Mutating a nanobody against the toxin RelE

The target is the addiction module toxin RelE from the FCB group: MLKLKTKWFNKWTKKNSVEDETLLAAIDNINNNLGVADLGGGLYKVRTAKTGQGKRGSYRTIVVFKKYEIAVFIYGFSKNEKDNLSNDETKYFKKLAKDLLAIDNEEYQRMIKLEEFINIKV

The starting nanobody, numbered sequentially along its chain: QVQLQESGGGLVQAGGSLRLSCAASGTTISRYISGWYRQAPGKEREFVATIFRRGSTIYADSVKGRFTISRDNAKNTVYLQMNSLKPEDTAVYYCAVISPSSLSYDYWGQGTQVTVSS

A model of the two together, with the target as the first chain:
């Protein structure tokens, strides 16, 4: 299973001190249908909390997900910044999800080597 | 290294049509999400249309049914077909591209002027 961050999301995680361990837990929550909202088209909004320190800075992440195949984190925000995605943001992310789910594994491996997408490390 | 060059702007009467072109060099345009934006004098730049890598599109409400975004991968070019033009469509039109791993525009063209006379 591919577990990826977009280049934008990787920068966001560093700014917000969100570790790969937290992202792996979020993927497990999608697999178990815990704390997730299915936005359609493989797009999920996932509650993402920093372990032991995320009480005030509870996060939401937007994930493109297909069970057994791929998870790509594309966007993140704190509850303090906004409550939810706008209709326009959701529409855009759904079409982006369609693009990302159509990329084959060989293309993803090439883009990972070029640092366009970043692996989530165990 | 990546360059975008718009063309096809000009003066046209209301009700007329124009086709804008955005030729890319230094990359393969089909790797990007492509869009058109416009800026009228004294106004903020506004969204016009987007075409995604798999061909899905989004349009601003003000242009739906009149404008069509398309892409020709063989010519490495994105188009904006503008029909039923109105004076309020007068603006500088910019093409721009975003990689699927980015949420900000990676590259912009220089813009092409469209002027619609009544």
């Amino acid at each position: 299973m591919l577990k990826l961050k977009t280049k934008w999301f990787n920068k966001w995680t560093k700014k917000n001190s969100v570790e790969d361990e937290t992202l792996l837990a979020a993927i497990d929550n999608i697999n178990n249908n815990l704390g997730v909202a299915d936005l359609g088209g493989g797009l999920y909004k996932v509650r993402t909390a920093k372990t032991g320190q995320g009480k005030r800075g509870s996060y939401r992440t937007i994930v493109v997900f297909k069970k057994y195949e791929i998870a790509v984190f594309i966007y993140g925000f704190s509850k303090n910044e906004k409550d939810n995605l706008s209709n326009d943001e959701t529409k855009y992310f759904k079409k982006l999800a369609k693009d990302l789910l159509a990329i084959d594994n060989e293309e993803y491996q090439r883009m990972i080597k070029l640092e366009e997408f970043i692996n989530i490390k165990v | 290294q990546v360059q975008l060059q718009e063309s096809g702007g000009g003066l046209v009467q209301a009700g007329g049509s124009l086709r804008l072109s955005c030729a890319a060099s230094g990359t393969t345009i089909s790797r990007y999400i492509s869009g058109w934006y416009r800026q009228a004098p004294g106004k903020e730049r506004e969204f016009v249309a987007t075409i995604f890598r798999r061909g899905s599109t989004i349009y601003a409400d003000s242009v739906k049914g009149r404008f069509t975004i398309s892409r020709d991968n063989a010519k490495n070019t994105v188009y904006l077909q503008m029909n039923s033009l109105k004076p309020e469509d007068t603006a500088v039109y910019y093409c721009a591209v975003i990689s699927p791993s980015s949420l900000s525009y990676d590259y912009w063209g220089q813009g092409t002027q469209v002027t619609v006379s009544s």

All structures and outcomes here come from computational prediction, and none has been measured in an assay.

The first variant is P100V in the binder's CDR3, where proline only grazes the target's T6, L96 and L100. Does it weaken or strengthen predicted binding? It strengthens it, and becomes the running best. Valine rests against the target's L96, L100 and F117, probably filling this hydrophobic patch better than the proline ring.

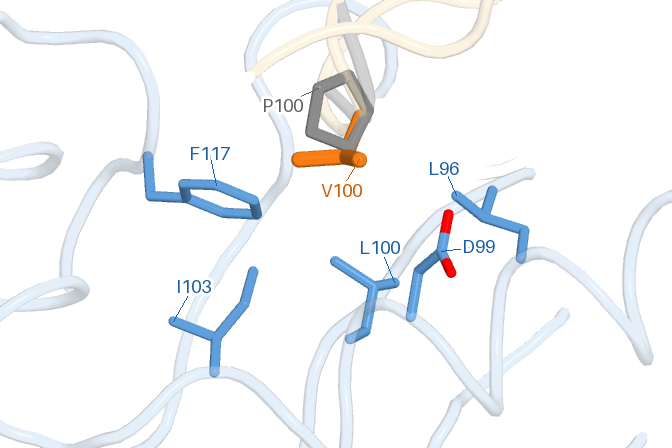
P100V near the target's L96, L100 and F117, with the old side chain gray, the new one orange and target residues blue. In every panel, a dashed line is a polar contact in that particular model; a bond that most other predictions lack is treated as absent in the text.

In CDR2, the binder's F52 lies against the target's Y92, K95, L96 and D99, and I58 against K91, Y92 and K95. In CDR3, S101 touches target T6 and F117 and hydrogen-bonds to the backbone of K7, W8 and E116, while L103 meets W8 and Y75. Do F52Q, I58Q, S101H and L103I leave predicted binding unchanged? No, it falls sharply, and no reliable pose emerges. Replacing two hydrophobic contacts with glutamine may be costly, but the mutations cannot be separated.

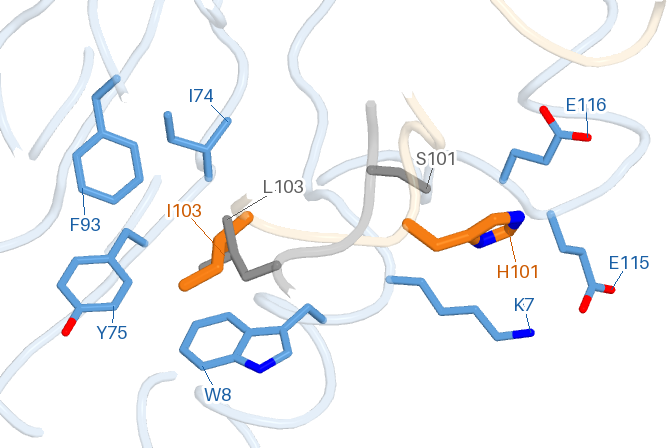
S101H and L103I near the target's K7, W8, Y75 and E116.

F52Y, S56N, V100I and S101Y enlarge the binder's F52 and S101, along with S56, which touches target K95, and V100 in its hydrophobic patch. Do they hurt or help predicted binding? They hurt badly, leaving the placement uncertain. Crowding is plausible, especially with tyrosine where a small serine approached the target's backbone.

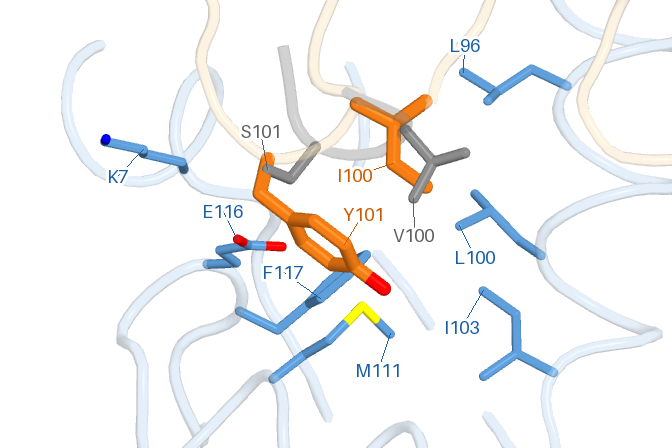
S101Y and V100I laid onto the earlier pose, near the target's K7, L100, E116 and F117.

The binder's R31, in CDR1, has no steady contact, while S56 touches target K95. How do R31K and S56R affect the modelled bound state? It is strongly destabilised, with no dependable pose. R31K keeps its charge, so suspicion falls on the new arginine near the target's positive K95 and K98.

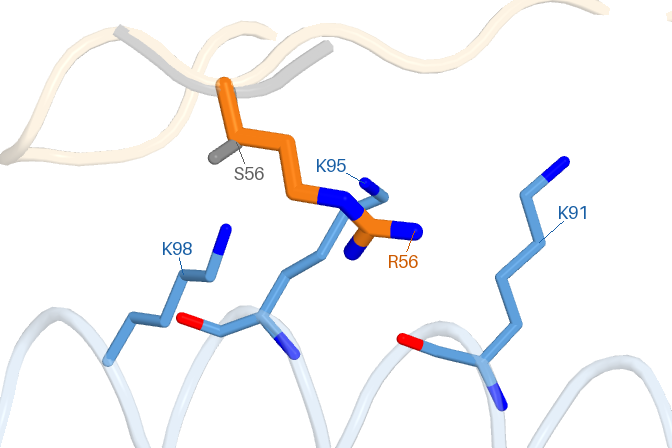
S56R laid onto the earlier pose, near the target's K91, K95 and K98.

Is there any predicted binding penalty from R31Y, F52Y, I98V and S102G? Of these binder residues, only F52 is well engaged, around target Y92 and L96; R31 lacks a steady partner, I98 brushes Y92 and S102 brushes W8. Yes, there is a large penalty, and the complex is unresolved. The added hydroxyl at 52 may fit poorly, or glycine may loosen CDR3.

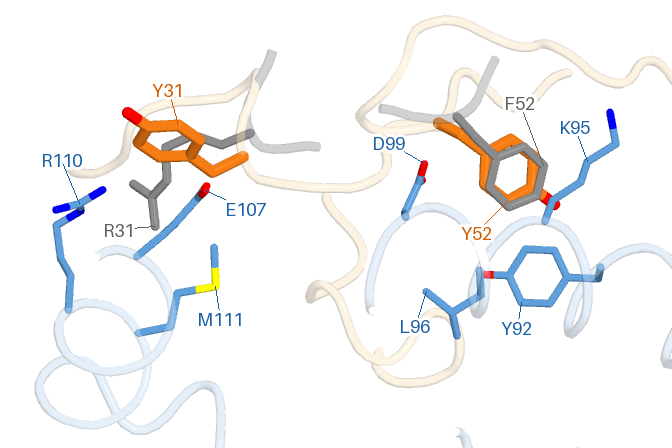
F52Y and R31Y near the target's Y92, L96, D99 and R110.

The binder's I33 lightly contacts target Y92, L96 and D99. Its R54 lies against D99 and A102, with a backbone hydrogen bond to D99. Do I33V and R54K weaken or strengthen predicted binding? They weaken it greatly, and no convincing pose remains. The contacts do not explain so large a loss from such conservative mutations.

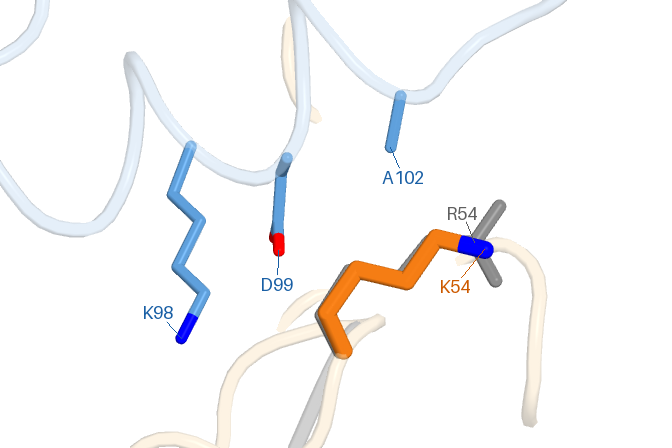
R54K near the target's K98, D99 and A102.

The binder's L103 nestles against the target's aromatic W8 and Y75. Does L103W leave predicted binding unchanged? No, it drops steeply, without a trustworthy pose. This mutation acts alone, and the likely reading is that the site fits leucine but cannot take a rigid double ring.

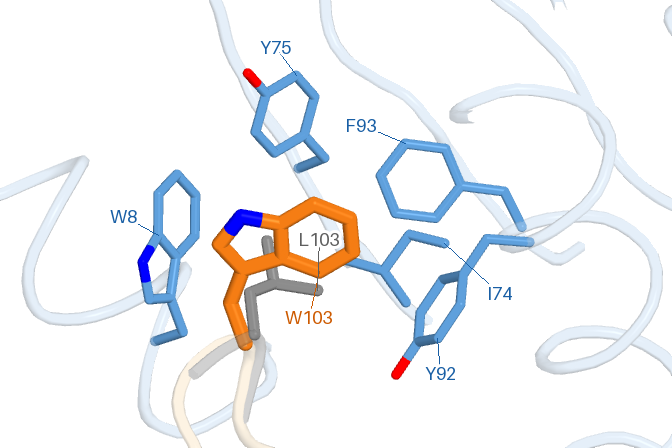
L103W near the target's W8, Y75 and F93.

The binder's R53 contacts target D99 and I103 and forms a salt bridge with E107. I58 leans on Y92, S101 bonds to the target's backbone, and L103 meets W8. Do R53G, I58S, S101P and L103F hurt or help predicted binding? They hurt severely, and the pose becomes uncertain. Any could contribute: glycine cannot make the salt bridge, serine offers less hydrophobic surface, proline has no backbone NH to donate, and phenylalanine adds bulk.

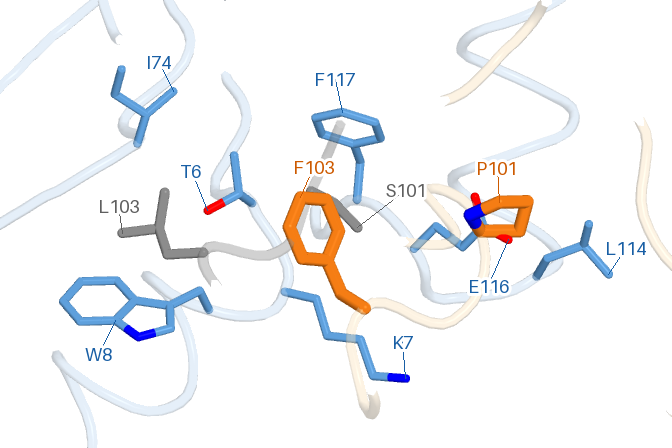
S101P and L103F laid onto the earlier pose, near the target's K7, W8 and F117.

What does S56K, replacing the binder serine that touches target K95, do to the modelled bound state? It destabilises it greatly, leaving no credible placement. Together with the earlier S56R variant, this suggests that a long, positive side chain is unwelcome among the target's lysines.

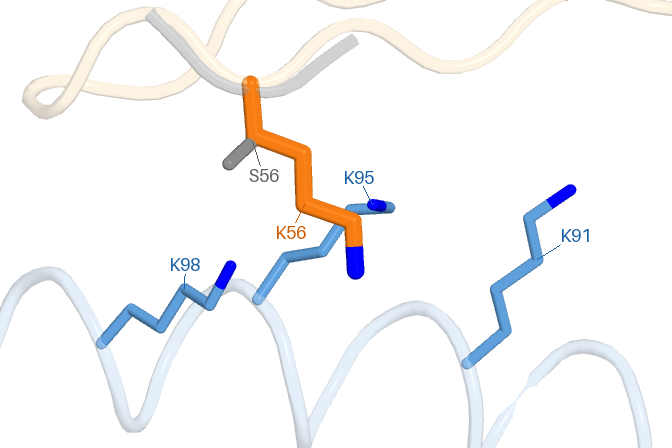
S56K laid onto the earlier pose, near the target's K91, K95 and K98.

Any predicted penalty from F52V, S56R, I58L and L103M, which alter the binder's contacts along the target's K91 to D99 helix and at W8 and Y75? Yes, a heavy one, with no settled pose. Positive charge at 56 is again a suspect, though losing the ring at 52 could matter too.

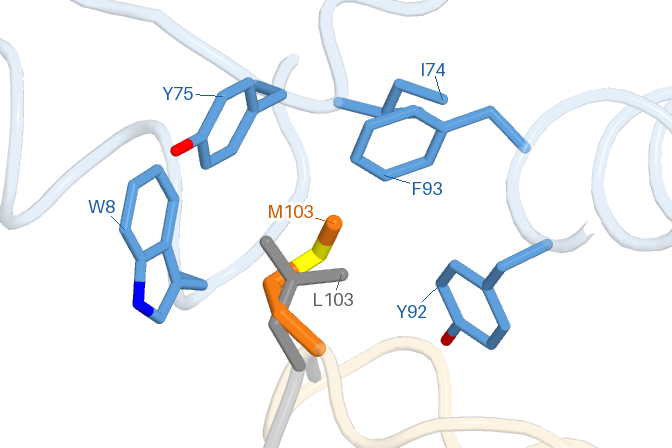
L103M near the target's W8, Y75 and F93.

The binder's S56 touches target K95, and S101 sits by T6 and F117, bonding to K7, W8 and E116. Do S56D and S101T weaken or strengthen predicted binding? They strengthen it, and both join the running best. D56 keeps the K95 contact and gains a salt bridge to target K98. T101 retains the backbone bond to W8 but loses that to K7, and binder V100 loses touch with F117. The new charge pairing seems the likelier benefit.

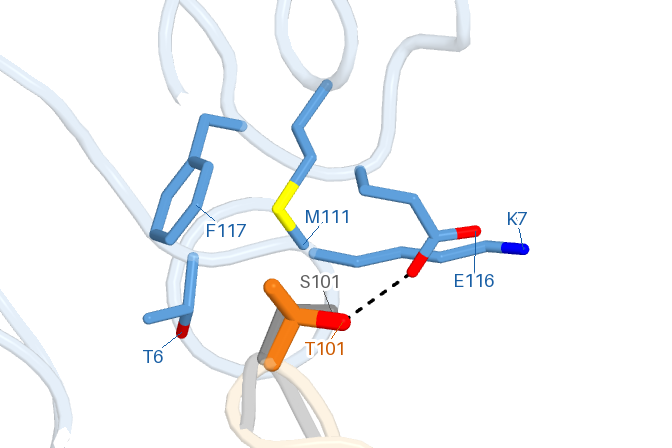
S101T near the target's T6, K7, E116 and F117.

The binder's R54 contacts target D99 and A102, while T101 touches T6 and F117 and bonds to W8 and E116. Do R54A and T101S leave predicted binding unchanged? Yes, roughly, so the running best stays. A54 touches target K98 and keeps the backbone bond to D99, suggesting that the arginine side chain is dispensable. S101 regains the bond to K7.

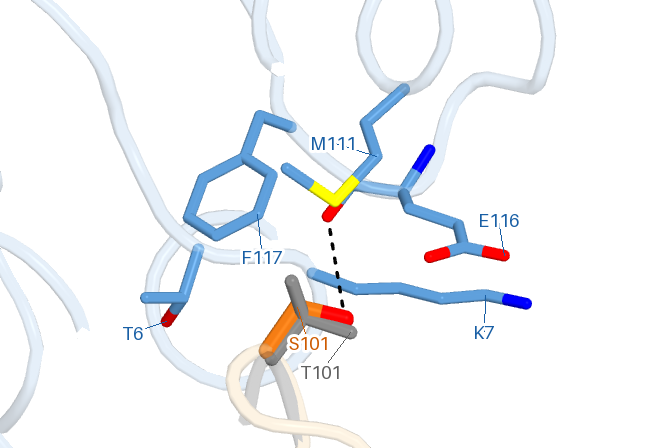
T101S near the target's T6, K7, E116 and F117.

The binder's R31 sits near the like-charged target R110, D56 pairs with K98, T101 bonds to W8 and E116, and Y105 in CDR3 has no steady contact. Do R31L, D56S, T101S and Y105F hurt or help predicted binding? They hurt a great deal. L31 just grazes target E107, F105 finds no steady partner, and S101 adds the K7 bond. S56 loses the salt bridge, which probably explains part of the drop.

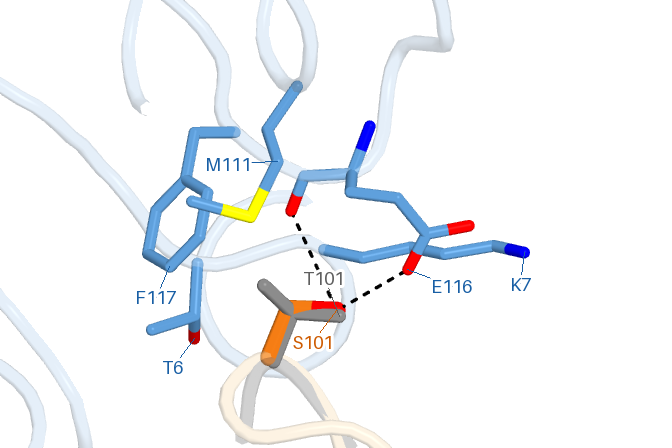
T101S, one of this variant's mutations, near the target's K7, E116 and F117.

How does T101S alone, at the binder position beside target T6, W8, E116 and F117, affect the modelled bound state? It is essentially unaltered, and the running best keeps threonine. Serine restores the K7 bond and binder V100 regains F117, for no net gain. With the two residues interchangeable here, the earlier improvement most likely came from S56D.

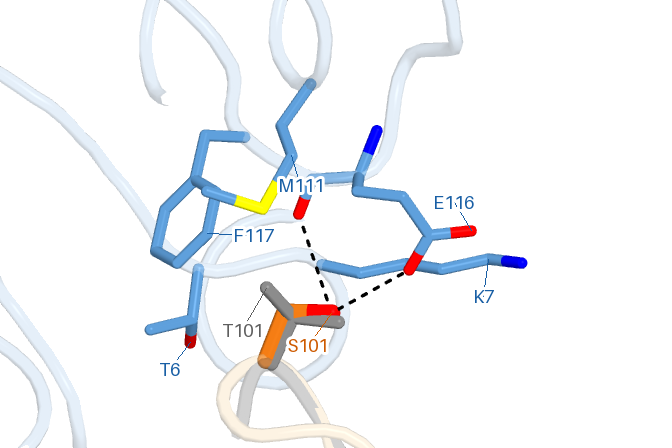
T101S on its own, near the target's T6, K7, E116 and F117.

The binder's F52 lies against target Y92 and L96, D56 pairs with K98, V100 touches L96 and L100, and T101 bonds to W8 and E116. Any predicted penalty from F52Q, D56H, V100L and T101K? Yes, a large one, and the binder has no reliable placement. Losing the ring and the negative charge while enlarging two CDR3 residues offers several possible causes.

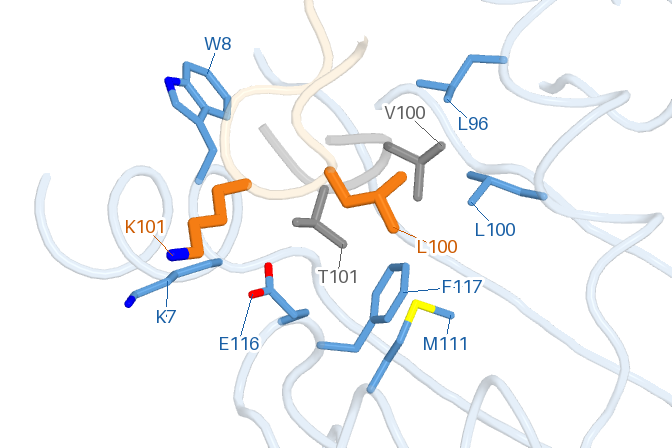
T101K and V100L near the target's W8, L96, L100 and E116.

The binder's R54 contacts target D99 and A102, and T101 bonds to W8 and E116. Further along CDR3, S102 skims W8 and S104 has no steady contact. Do R54A, T101S, S102E and S104E weaken or strengthen predicted binding? They strengthen it, and all enter the running best. A54 and S101 make backbone bonds much as before, while E102 lies against target K7 and forms a salt bridge with K11. Since R54A with T101S was neutral, the glutamates appear responsible. E102 is the likelier contributor, as E104 has no steady partner, but neither was tried alone.

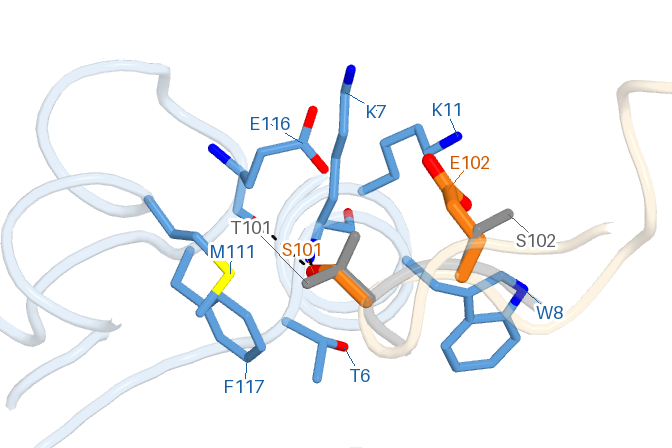
T101S and S102E near the target's K7, W8, K11 and E116.

The binder's F52 still rests on target Y92, K95, L96 and D99, and T57 in CDR2 barely reaches K95. Do F52R and T57N leave predicted binding unchanged? No, it plunges, with no clear pose. Arginine probably suits this spot poorly, replacing a hydrophobic ring with a positive charge beside K95, though T57N may contribute.

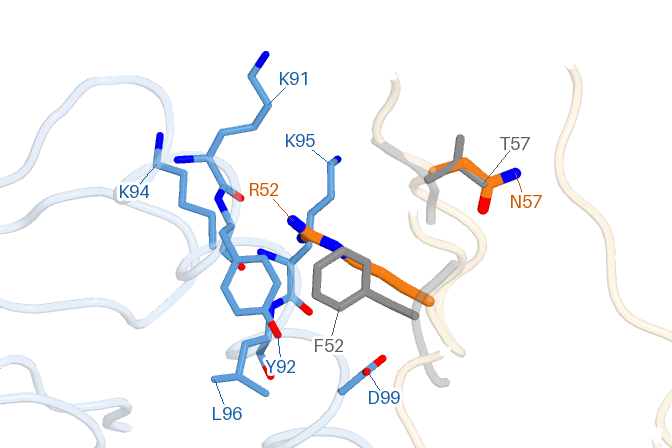
F52R and T57N laid onto the earlier pose, near the target's Y92, K95, L96 and D99.

The best design overall carries R54A, S56D, P100V, S102E and S104E. Its modelled interface is confident, and it is predicted to bind far better than the starting nanobody.

Its sequence is: QVQLQESGGGLVQAGGSLRLSCAASGTTISRYISGWYRQAPGKEREFVATIFRAGDTIYADSVKGRFTISRDNAKNTVYLQMNSLKPEDTAVYYCAVISVSELEYDYWGQGTQVTVSS

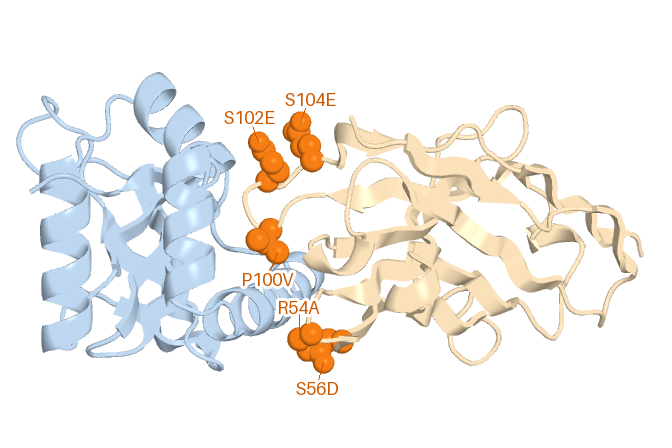
The final complex, with the target pale blue, the binder pale orange and side chains that differ from the start as orange spheres.

For this target, the predictions favor a hydrophobic core with acidic residues at its edges. In the binder's CDR2, F52 and I58 cover the helix around target Y92 and K95, R53 pairs with E107, and D56 pairs with K98. Alanine suffices at 54, where the bond to target D99 comes from the backbone. In CDR3, they favor valine at 100 against target L96, L100 and F117, a small serine or threonine at 101 bonding to W8 and E116, glutamate at 102 facing K11, and leucine at 103 against W8, Y75 and F93.

The clearest things to avoid are lysine at binder position 56 and tryptophan at 103, each very costly alone in the predictions. Arginine at 56, a large residue or proline at 101, and replacements for F52 also fared poorly every time, although always alongside other mutations.